A surface that mixes arginine and lysine with nonpolar side chains poses a problem for any binder: burying a charge costs hydration, and new contacts must repay that cost. Here the surface belongs to a GFA family protein from Alphaproteobacteria, and the binder is a nanobody. All structures and binding outcomes below are computational estimates, and none has been measured.

Target sequence: MRTGRCLCGSVRFAAEPRKPHIAACHCGMCRRWASGPFMAVHCRNVRFESDRHVRRFRSSDWAERGFCDRCGSTLFYHMLGSDEYGMAAGLFDDLKGLQFALQLYIDHKPDFYAFAQQTRTLTEADIVARNPGSK

Starting nanobody: QVQLVESGGGLVQAGGSLRLSCAASRSAFRADLMGWYRQAPGKQRELVADIFDNGIPYYADSVKGRFTIARDNAKNTAYLQMNSLKPEDTAVYYCNADWYNPFIPDLWGQGTQVTVSS

Predicted complex (target, then binder):
């Protein structure tokens, strides 16, 4: 279990990382939302101390995105009907032991940035092939 | 279903070496991520090392420079070479494989004991 909070502290949470890995998503929706790649830790068992300031936006038929309604902090991507969350990596109180290991939608990454780290990368086609309902 | 078969544990003196193997039972489905966790008595399970299907590895700080993870994608097998073993490396070592799919749970092996005597 790892803990975290939004910028203003109105949202506090605990979450269980599935792996101690950070992924960056370069898809267009994530870039519009996060003003750059959305860097997240894939978590389960997410608990908020209070959901009073957790605002949710249904971004597709099968996912929602959370943000703090006081400070605007990006909080999470959540697959509806599941316990699977992408928690924004910058929210965690302690980043020790988390490794940037994965980039998603690498074929959608704009040219004006690149990460120096060598990571696993997946294209849109790779991601679609891994999701049973994607076709 | 894919099953994970672990081997290579045992008893070794401090400073010695062991090599763990973990094979997935079916070759038709390559795991995106394979690795080892360990759990010592009275402690929580911790990641030791894992490796993506493209060969990029991650190591816990406690094992960097001593342990090497590798995989053979054709055999759907991962290997953990453990050198310069210390008594604090004594634990049950669990293999884990993840297909990086929200609808397919990751898999765990049953564990293999590693005991490092002083």
């Amino acid at each position: 279990m790892r803990t975290g909070r939004c910028l203003c502290g109105s949202v506090r949470f605990a979450a269980e990382p599935r792996k101690p890995h950070i992924a960056a998503c370069h898809c267009g929706m994530c870039r519009r939302w996060a003003s750059g790649p959305f860097m997240a830790v894939h978590c389960r068992n997410v608990r908020f101390e209070s959901d009073r300031h957790v605002r949710r936006f249904r971004s597709s038929d099968w996912a929602e995105r959370g943000f703090c309604d006081r400070c605007g902090s990006t909080l999470f991507y959540h697959m509806l009907g599941s316990d699977e969350y992408g928690m924004a990596a910058g929210l965690f109180d302690d980043l020790k032991g988390l490794q940037f290991a994965l980039q998603l939608y690498i074929d959608h990454k704009p040219d004006f940035y690149a990460f120096a780290q060598q990571t696993r990368t997946l294209t849109e086609a790779d991601i679609v092939a891994r999701n049973p309902g994607s076709k | 279903q894919v099953q994970l078969v672990e081997s290579g544990g045992g008893l070794v003196q401090a400073g010695g070496s062991l090599r763990l193997s973990c094979a997935a039972s079916r070759s038709a489905f390559r795991a995106d991520l394979m690795g080892w966790y360990r759990q010592a008595p009275g402690k929580q399970r911790e990641l030791v090392a894992d490796i993506f299907d493209n060969g990029i590895p991650y190591y816990a700080d406690s094992v960097k420079g001593r342990f090497t993870i590798a995989r053979d994608n054709a055999k759907n097998t991962a290997y953990l070479q453990m050198n310069s073993l210390k008594p604090e490396d004594t634990a049950v070592y669990y293999c884990n494989a993840d297909w990086y799919n929200p609808f397919i749970p990751d898999l765990w092996g049953q564990g293999t004991q590693v005991t490092v005597s002083s």

Numbering is sequential along each chain, not by an antibody scheme. Initially, the nanobody's CDR1 reaches target Lys19 and Arg130, CDR2 lies against strand residues His21 and Arg120 and nearby loops, and CDR3 meets Arg18, Lys19, Met79, Leu102 and Arg130. Every mutation is in the nanobody, and each variant is compared with the parent sequence, the best design up to that point.

## Variant 1

With asparagine 54 changed to valine and tyrosine 58 to phenylalanine in CDR2, the modelled complex appears more stable than the parent's. Val54 rests against target Arg120, as asparagine does. The ring at 58 exchanges target His21 for Ala101 while keeping Gln99, and binder Asp53 gains a salt bridge to target Arg130. Both mutations remove polar groups that may be costly to bury, though neither is tested alone. Both are carried forward.

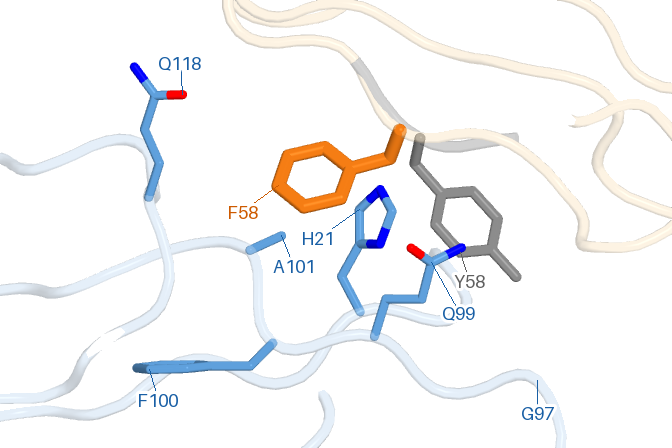
Tyrosine 58 to phenylalanine near target His21, Gln99 and Ala101, with the old side chain gray, the new one orange and target residues blue. Only one of the repeated predictions is pictured each time, with dashes for its possible hydrogen bonds; the discussion ignores those that don't recur across predictions.

## Variant 2

Mutating aspartate 53 to glutamine in CDR2 is predicted to weaken binding. The aspartate pairs with target Arg120 and Arg130, whereas neutral glutamine holds no lasting contact. Binder Asp32 picks up Arg120, apparently without making up the loss, which suggests that negative charge belongs at 53. The parent is kept.

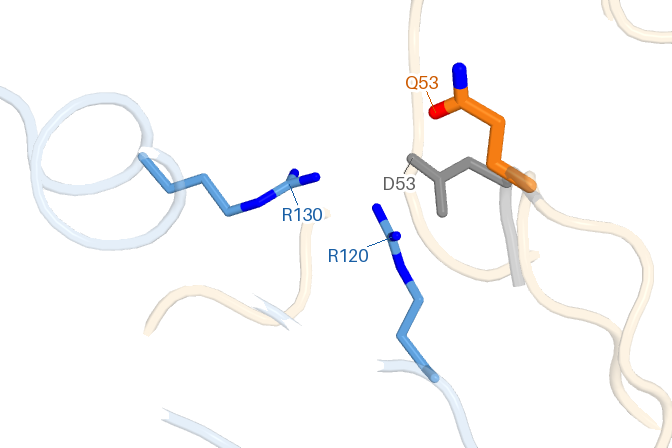
Aspartate 53 to glutamine, with target Arg120 and Arg130.

## Variant 3

Changing isoleucine 56 to alanine in CDR2 and aspartate 98 to arginine in CDR3 seems to hurt predicted binding severely, and no reliable complex emerges. In the parent, Ile56 lies against target Gln118 and Thr119, and Asp98 pairs with target Arg18 and Lys19. Lost packing, repulsion between positive charges, or both could be responsible. Neither mutation is adopted.

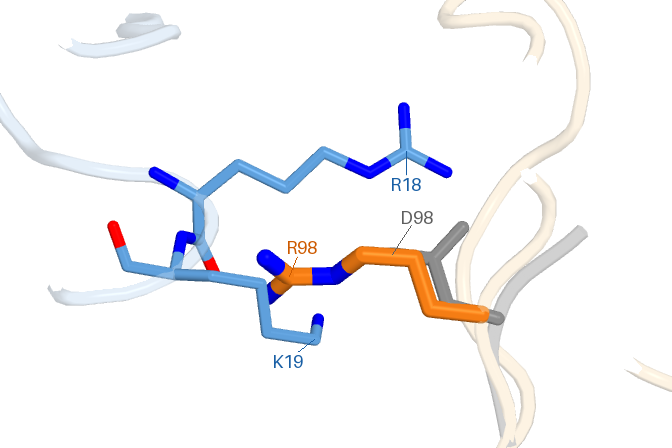
Aspartate 98 to arginine beside target Arg18 and Lys19, with the variant laid onto the earlier design's pose.

## Variant 4

Mutating tyrosine 100 to phenylalanine in CDR3 makes the modelled nanobody hold the target more tightly. The ring keeps its contacts with target Leu102, Leu122 and Arg130 and now also touches Arg120. Leucines and the aliphatic stems of arginines make a largely nonpolar seat, where a hydroxyl is probably a burden. This variant becomes the parent.

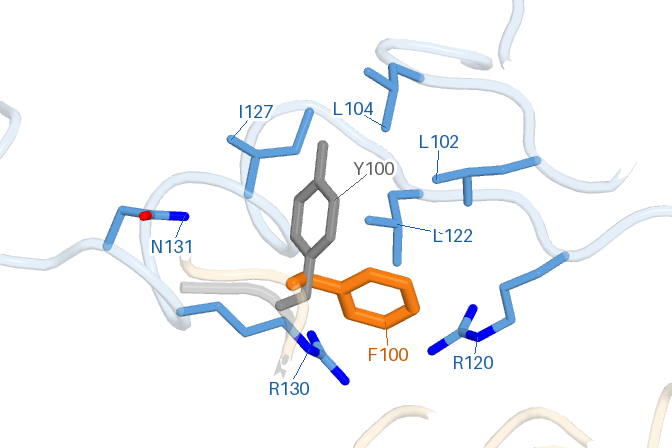
Tyrosine 100 to phenylalanine among target Leu102, Arg120, Leu122 and Arg130.

## Variant 5

When aspartate 50 and phenylalanine 52 in CDR2 both become threonine, the complex is predicted to be far less stable, and the nanobody cannot be placed with confidence. In the parent, Asp50 hydrogen-bonds to target His21, while Phe52 covers His21, Ala101 and Arg120. Short threonines probably replace neither interaction, but their separate effects are unknown. The parent stands.

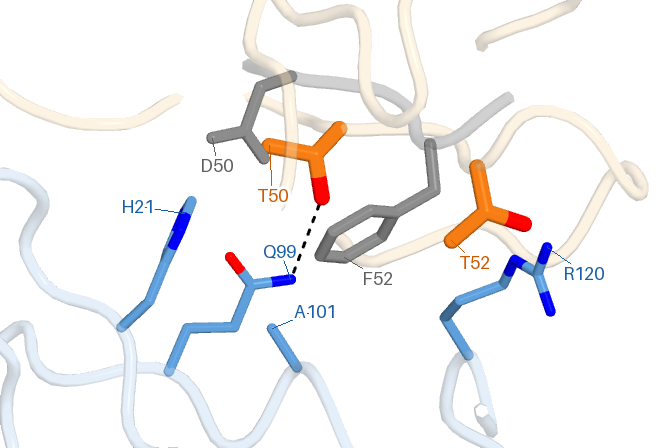
Aspartate 50 and phenylalanine 52 to threonine, with target His21, Ala101 and Arg120.

## Variant 6

Mutating isoleucine 104 to methionine in CDR3 is predicted to leave binding essentially unchanged. Both residues hydrogen-bond to target Arg18 through the backbone, so the side chain plausibly matters little. Isoleucine stays.

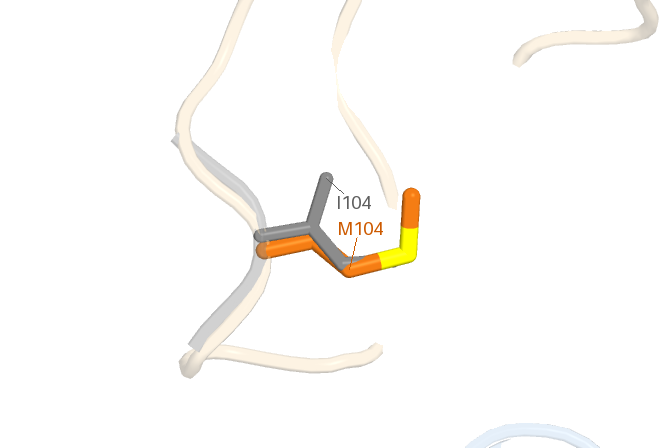
Isoleucine 104 to methionine, with no target residue close enough to be drawn.

## Variant 7

Changing phenylalanine 58 to glutamine and, in CDR3, asparagine 101 to histidine seems to hurt binding in the prediction. Gln58 keeps target Ala101 but loses Gln99. Asn101 hydrogen-bonds to the backbone of target Arg130 and touches Asn131, whereas histidine only grazes Arg18 and Arg130. Binder Phe100 also leaves target Leu102, Leu122 and Arg130 for Lys19, so Asn101 may help position its neighbor, although either mutation could cause the decline. Both are dropped.

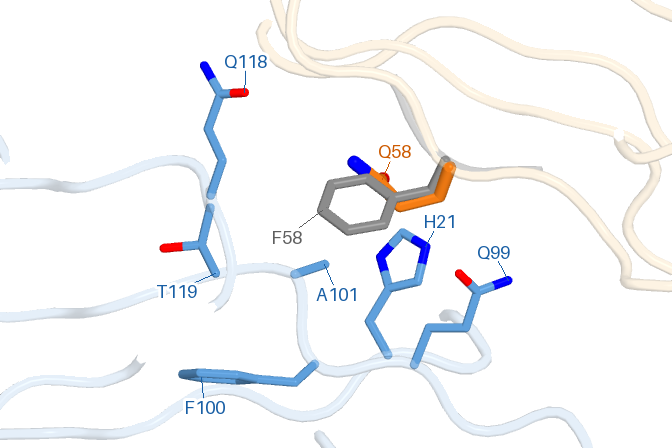
Phenylalanine 58 to glutamine near target Gln99 and Ala101.

## Variant 8

With phenylalanine 52 mutated to tyrosine and aspartate 106 in CDR3 to alanine, the nanobody is expected to bind about as tightly as before. Tyr52 preserves the ring's packing and adds a hydrogen bond to target His21. Ala106 gives up a salt bridge to target Lys19 and merely brushes Arg18. Either both effects are small or they cancel. The parent is unchanged.

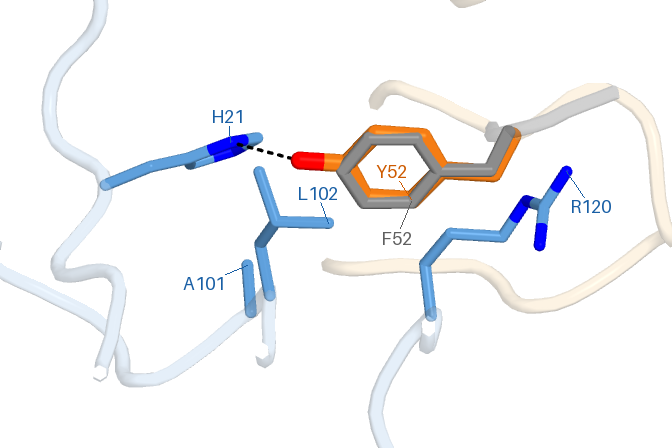
Phenylalanine 52 to tyrosine, with target His21, Ala101 and Arg120.

## Variant 9

Carrying phenylalanine 100 to glutamate and proline 102 to serine in CDR3, the modelled complex appears less stable than the parent's. Glu100 still meets target Leu102 and Leu122 but loses Arg120 and Arg130. Ser102 gives up proline's packing on target Met79 and its backbone hydrogen bond to Arg18. Both new residues make backbone hydrogen bonds with target Asn131, while binder Asp53 loses target Arg130. A carboxylate against leucines and a looser loop are both plausible costs. Neither mutation is kept.

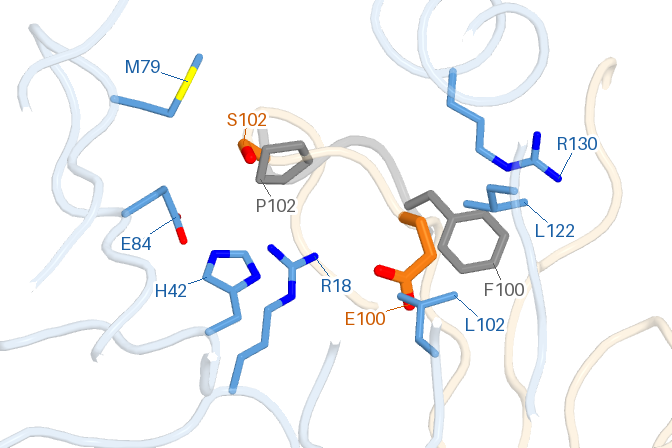
Phenylalanine 100 to glutamate and proline 102 to serine, with target Met79, Leu102, Leu122 and Arg130.

## Variant 10

Mutating proline 57 to alanine in CDR2 and aspartate 98 to serine is predicted to strengthen binding. Position 57 has no steady contact before or after. Ser98 gives up the salt bridges to target Arg18 and Lys19, but framework Tyr37 of the binder now hydrogen-bonds to Lys19. Binder Trp99 and Pro102 gain backbone hydrogen bonds to target Arg18 and Arg44, respectively, as binder Ile104 loses its bond to Arg18. CDR3 may settle better without the aspartate, or alanine may relax CDR2. Both mutations enter the parent.

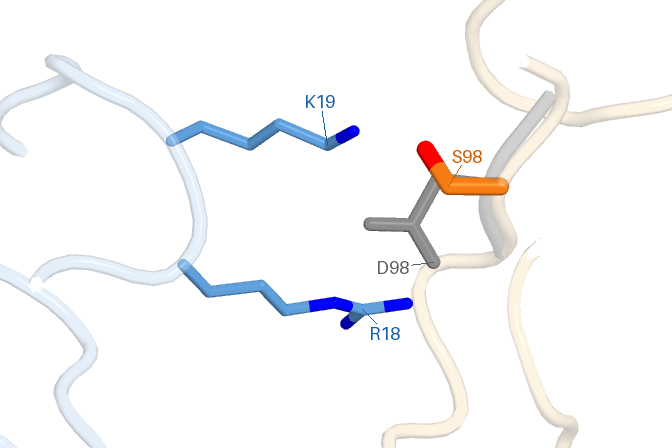
Aspartate 98 to serine beside target Arg18 and Lys19.

## Variant 11

Changing phenylalanine 52 to leucine and serine 98 back to aspartate seems to hurt predicted binding greatly. Leu52 reaches only target Arg120, leaving His21 and Ala101. Asp98 restores its salt bridges, but binder Tyr37, Asp53 and Tyr59 lose their bonds to target Lys19, Arg130 and Gln99, respectively. Earlier parents tolerate Asp98, so the missing ring probably contributes, though the reversion may share the cost. The parent is retained.

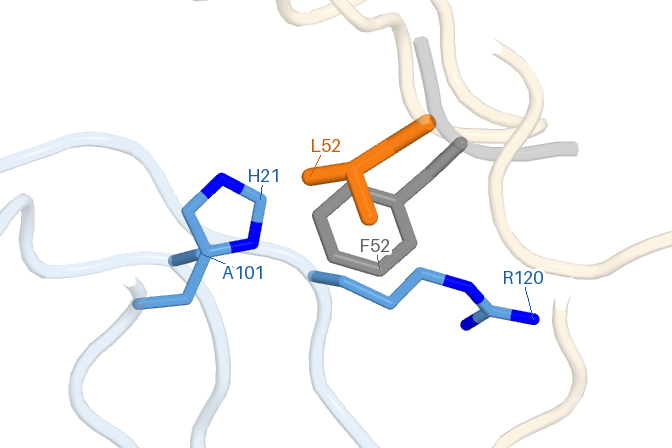
Phenylalanine 52 to leucine, with target His21, Ala101 and Arg120.

## Variant 12

Mutating aspartate 53 to arginine and tryptophan 99 in CDR3 to tyrosine makes predicted binding far weaker, with no dependable pose. Arginine puts a positive charge where aspartate pairs with target Arg120 and Arg130, a likely repulsion consistent with variant 2. Trp99 bonds to target Arg18 through the backbone, but its ring could also shape the loop. Both mutations are discarded.

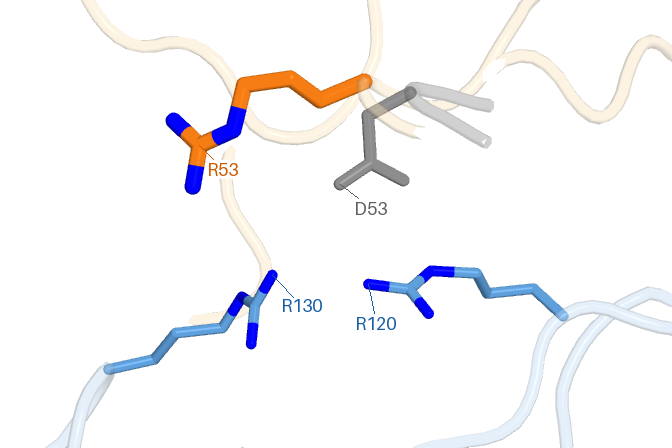
Aspartate 53 to arginine, with target Arg120 and Arg130.

## Variant 13

With leucine 33 in CDR1 changed to phenylalanine and phenylalanine 52 to glutamine, the computed complex appears far less stable. Phe33 touches target Lys19 and His21, as leucine does. Gln52 keeps target Arg120 and hydrogen-bonds to the backbone of Ala101, but no longer packs against Ala101 or His21. Nearby, binder Ile56 loses target Gln118, and binder Asp50 replaces Asp106 as the salt-bridge partner of target Lys19. A polar bond seems a poor substitute for the ring, though Phe33 may also crowd the site. The parent stays.

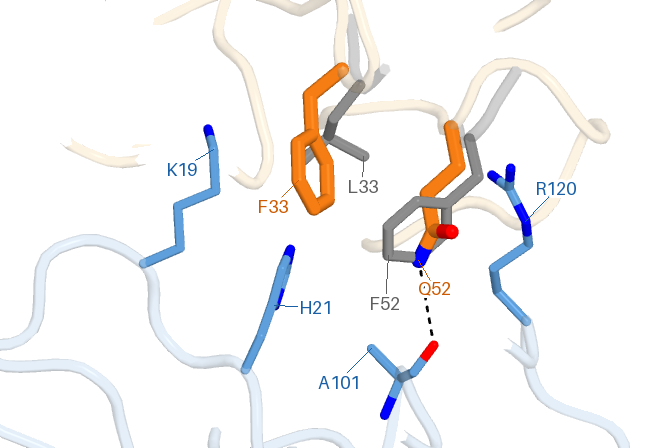
Leucine 33 to phenylalanine and phenylalanine 52 to glutamine, with target Lys19, His21, Ala101 and Arg120.

## Variant 14

Combining phenylalanine 52 to glutamine with asparagine 101 to valine is predicted to weaken binding greatly. Gln52 repeats its exchange of packing for a hydrogen bond, and binder Ile56 again loses target Gln118. Val101 touches target Arg130 but has no amide to bond with its backbone. Two large losses with different partner mutations implicate Gln52, without clearing Val101. Neither is carried forward.

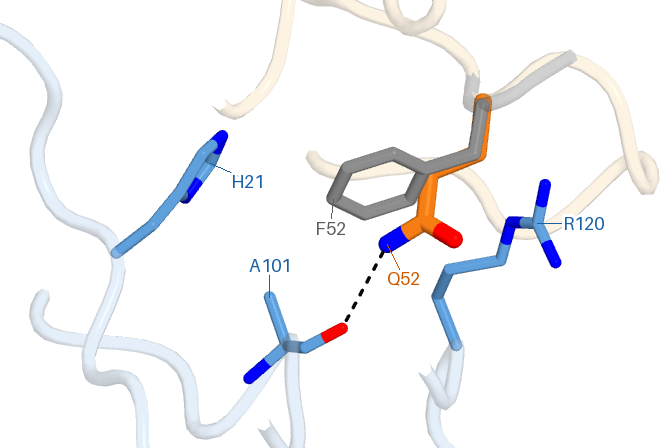
Phenylalanine 52 to glutamine, with target His21, Ala101 and Arg120.

## Variant 15

Mutating aspartate 32 to glutamate in CDR1 seems not to matter for predicted binding. The longer acid keeps the salt bridge to target Arg130 and adds packing against it, while binder Asp53 loses that arginine and binder Asn101 loses target Asn131. These shifts may offset one another. Aspartate is retained.

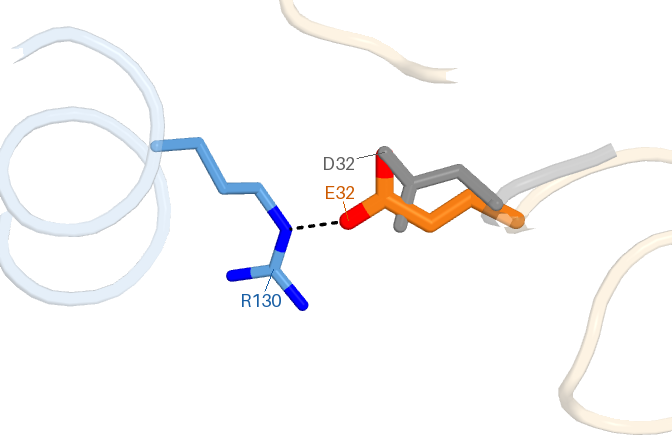
Aspartate 32 to glutamate beside target Arg130.

## Variant 16

Changing valine 54 and phenylalanine 100 both to isoleucine leaves the modelled nanobody binding about as tightly as before. Ile54 still rests on target Arg120, and Ile100 matches the ring's contacts with target Leu102, Leu122 and Arg130, although binder Phe52 slips off target His21. Barring compensation, position 100 seems to need nonpolar bulk more than aromaticity. The parent is kept.

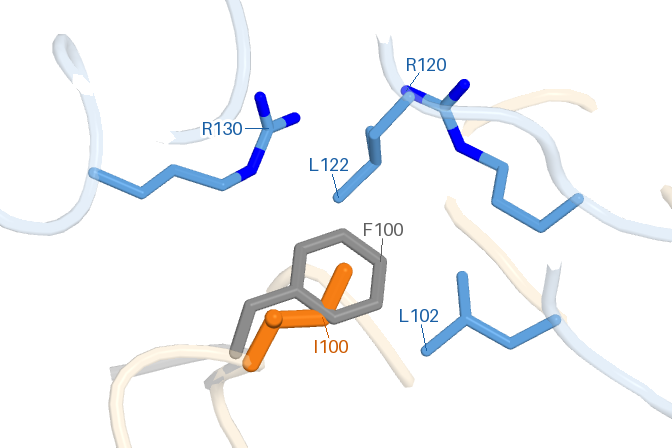
Phenylalanine 100 to isoleucine among target Leu102, Leu122 and Arg130.

## Variant 17

Carrying only phenylalanine 52 to tyrosine, the modelled complex appears as stable as the parent's. The ring keeps its packing and adds a hydrogen bond to target His21, while binder Leu33 loses contact with that histidine. The new bond may only repay the hydroxyl's lost hydration. This suggests that removing Asp106 in variant 8 also costs little, albeit in an earlier parent. Phenylalanine stays.

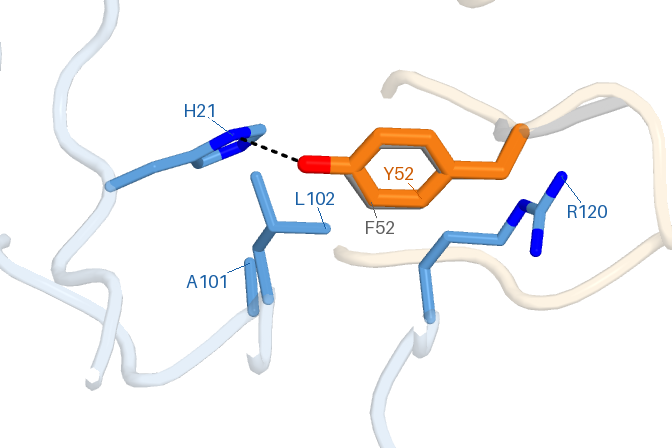
Phenylalanine 52 to tyrosine alone, with target His21, Ala101 and Arg120.

## What the target favors

The best design overall is variant 10, which carries Val54, Ala57, Phe58, Ser98 and Phe100 and is predicted to bind far better than the starting nanobody.

Final sequence: QVQLVESGGGLVQAGGSLRLSCAASRSAFRADLMGWYRQAPGKQRELVADIFDVGIAFYADSVKGRFTIARDNAKNTAYLQMNSLKPEDTAVYYCNASWFNPFIPDLWGQGTQVTVSS

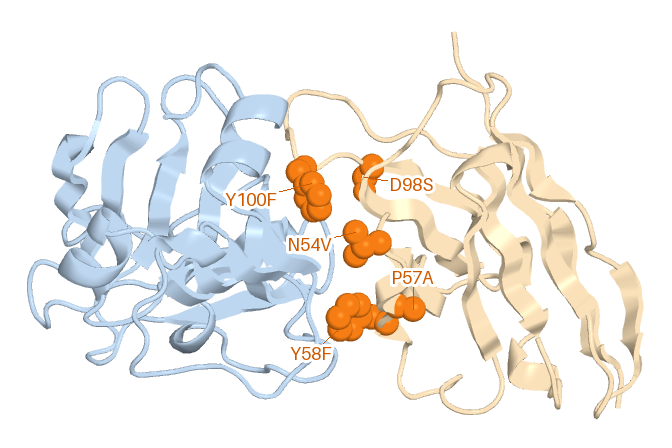
The whole final complex, with the target pale blue, the binder pale orange and side chains that differ from the start as orange spheres.

The predictions favor an aromatic ring, phenylalanine or tyrosine, at binder position 52, over target His21, Ala101 and Arg120. Every variant lacking it fares far worse, though each carries a second mutation. They also favor aspartate at 53, facing target Arg120 and Arg130, with either acid at 32. Position 100 prefers phenylalanine to tyrosine against the target's leucines and appears to accept isoleucine, while nonpolar residues at 54 and 58 are favored as a pair.

Binder Asp50, Ile56, Asn101 and Pro102 are worth preserving, although the evidence comes only from double mutations. Around target Arg18 and Lys19, salt bridges seem less important, and serine at 98, together with alanine at 57, is preferred to aspartate with proline. The predictions argue against placing arginine opposite the target's positive charges, removing the charge at 53, or trading nonpolar packing at 52 and 100 for polar side chains.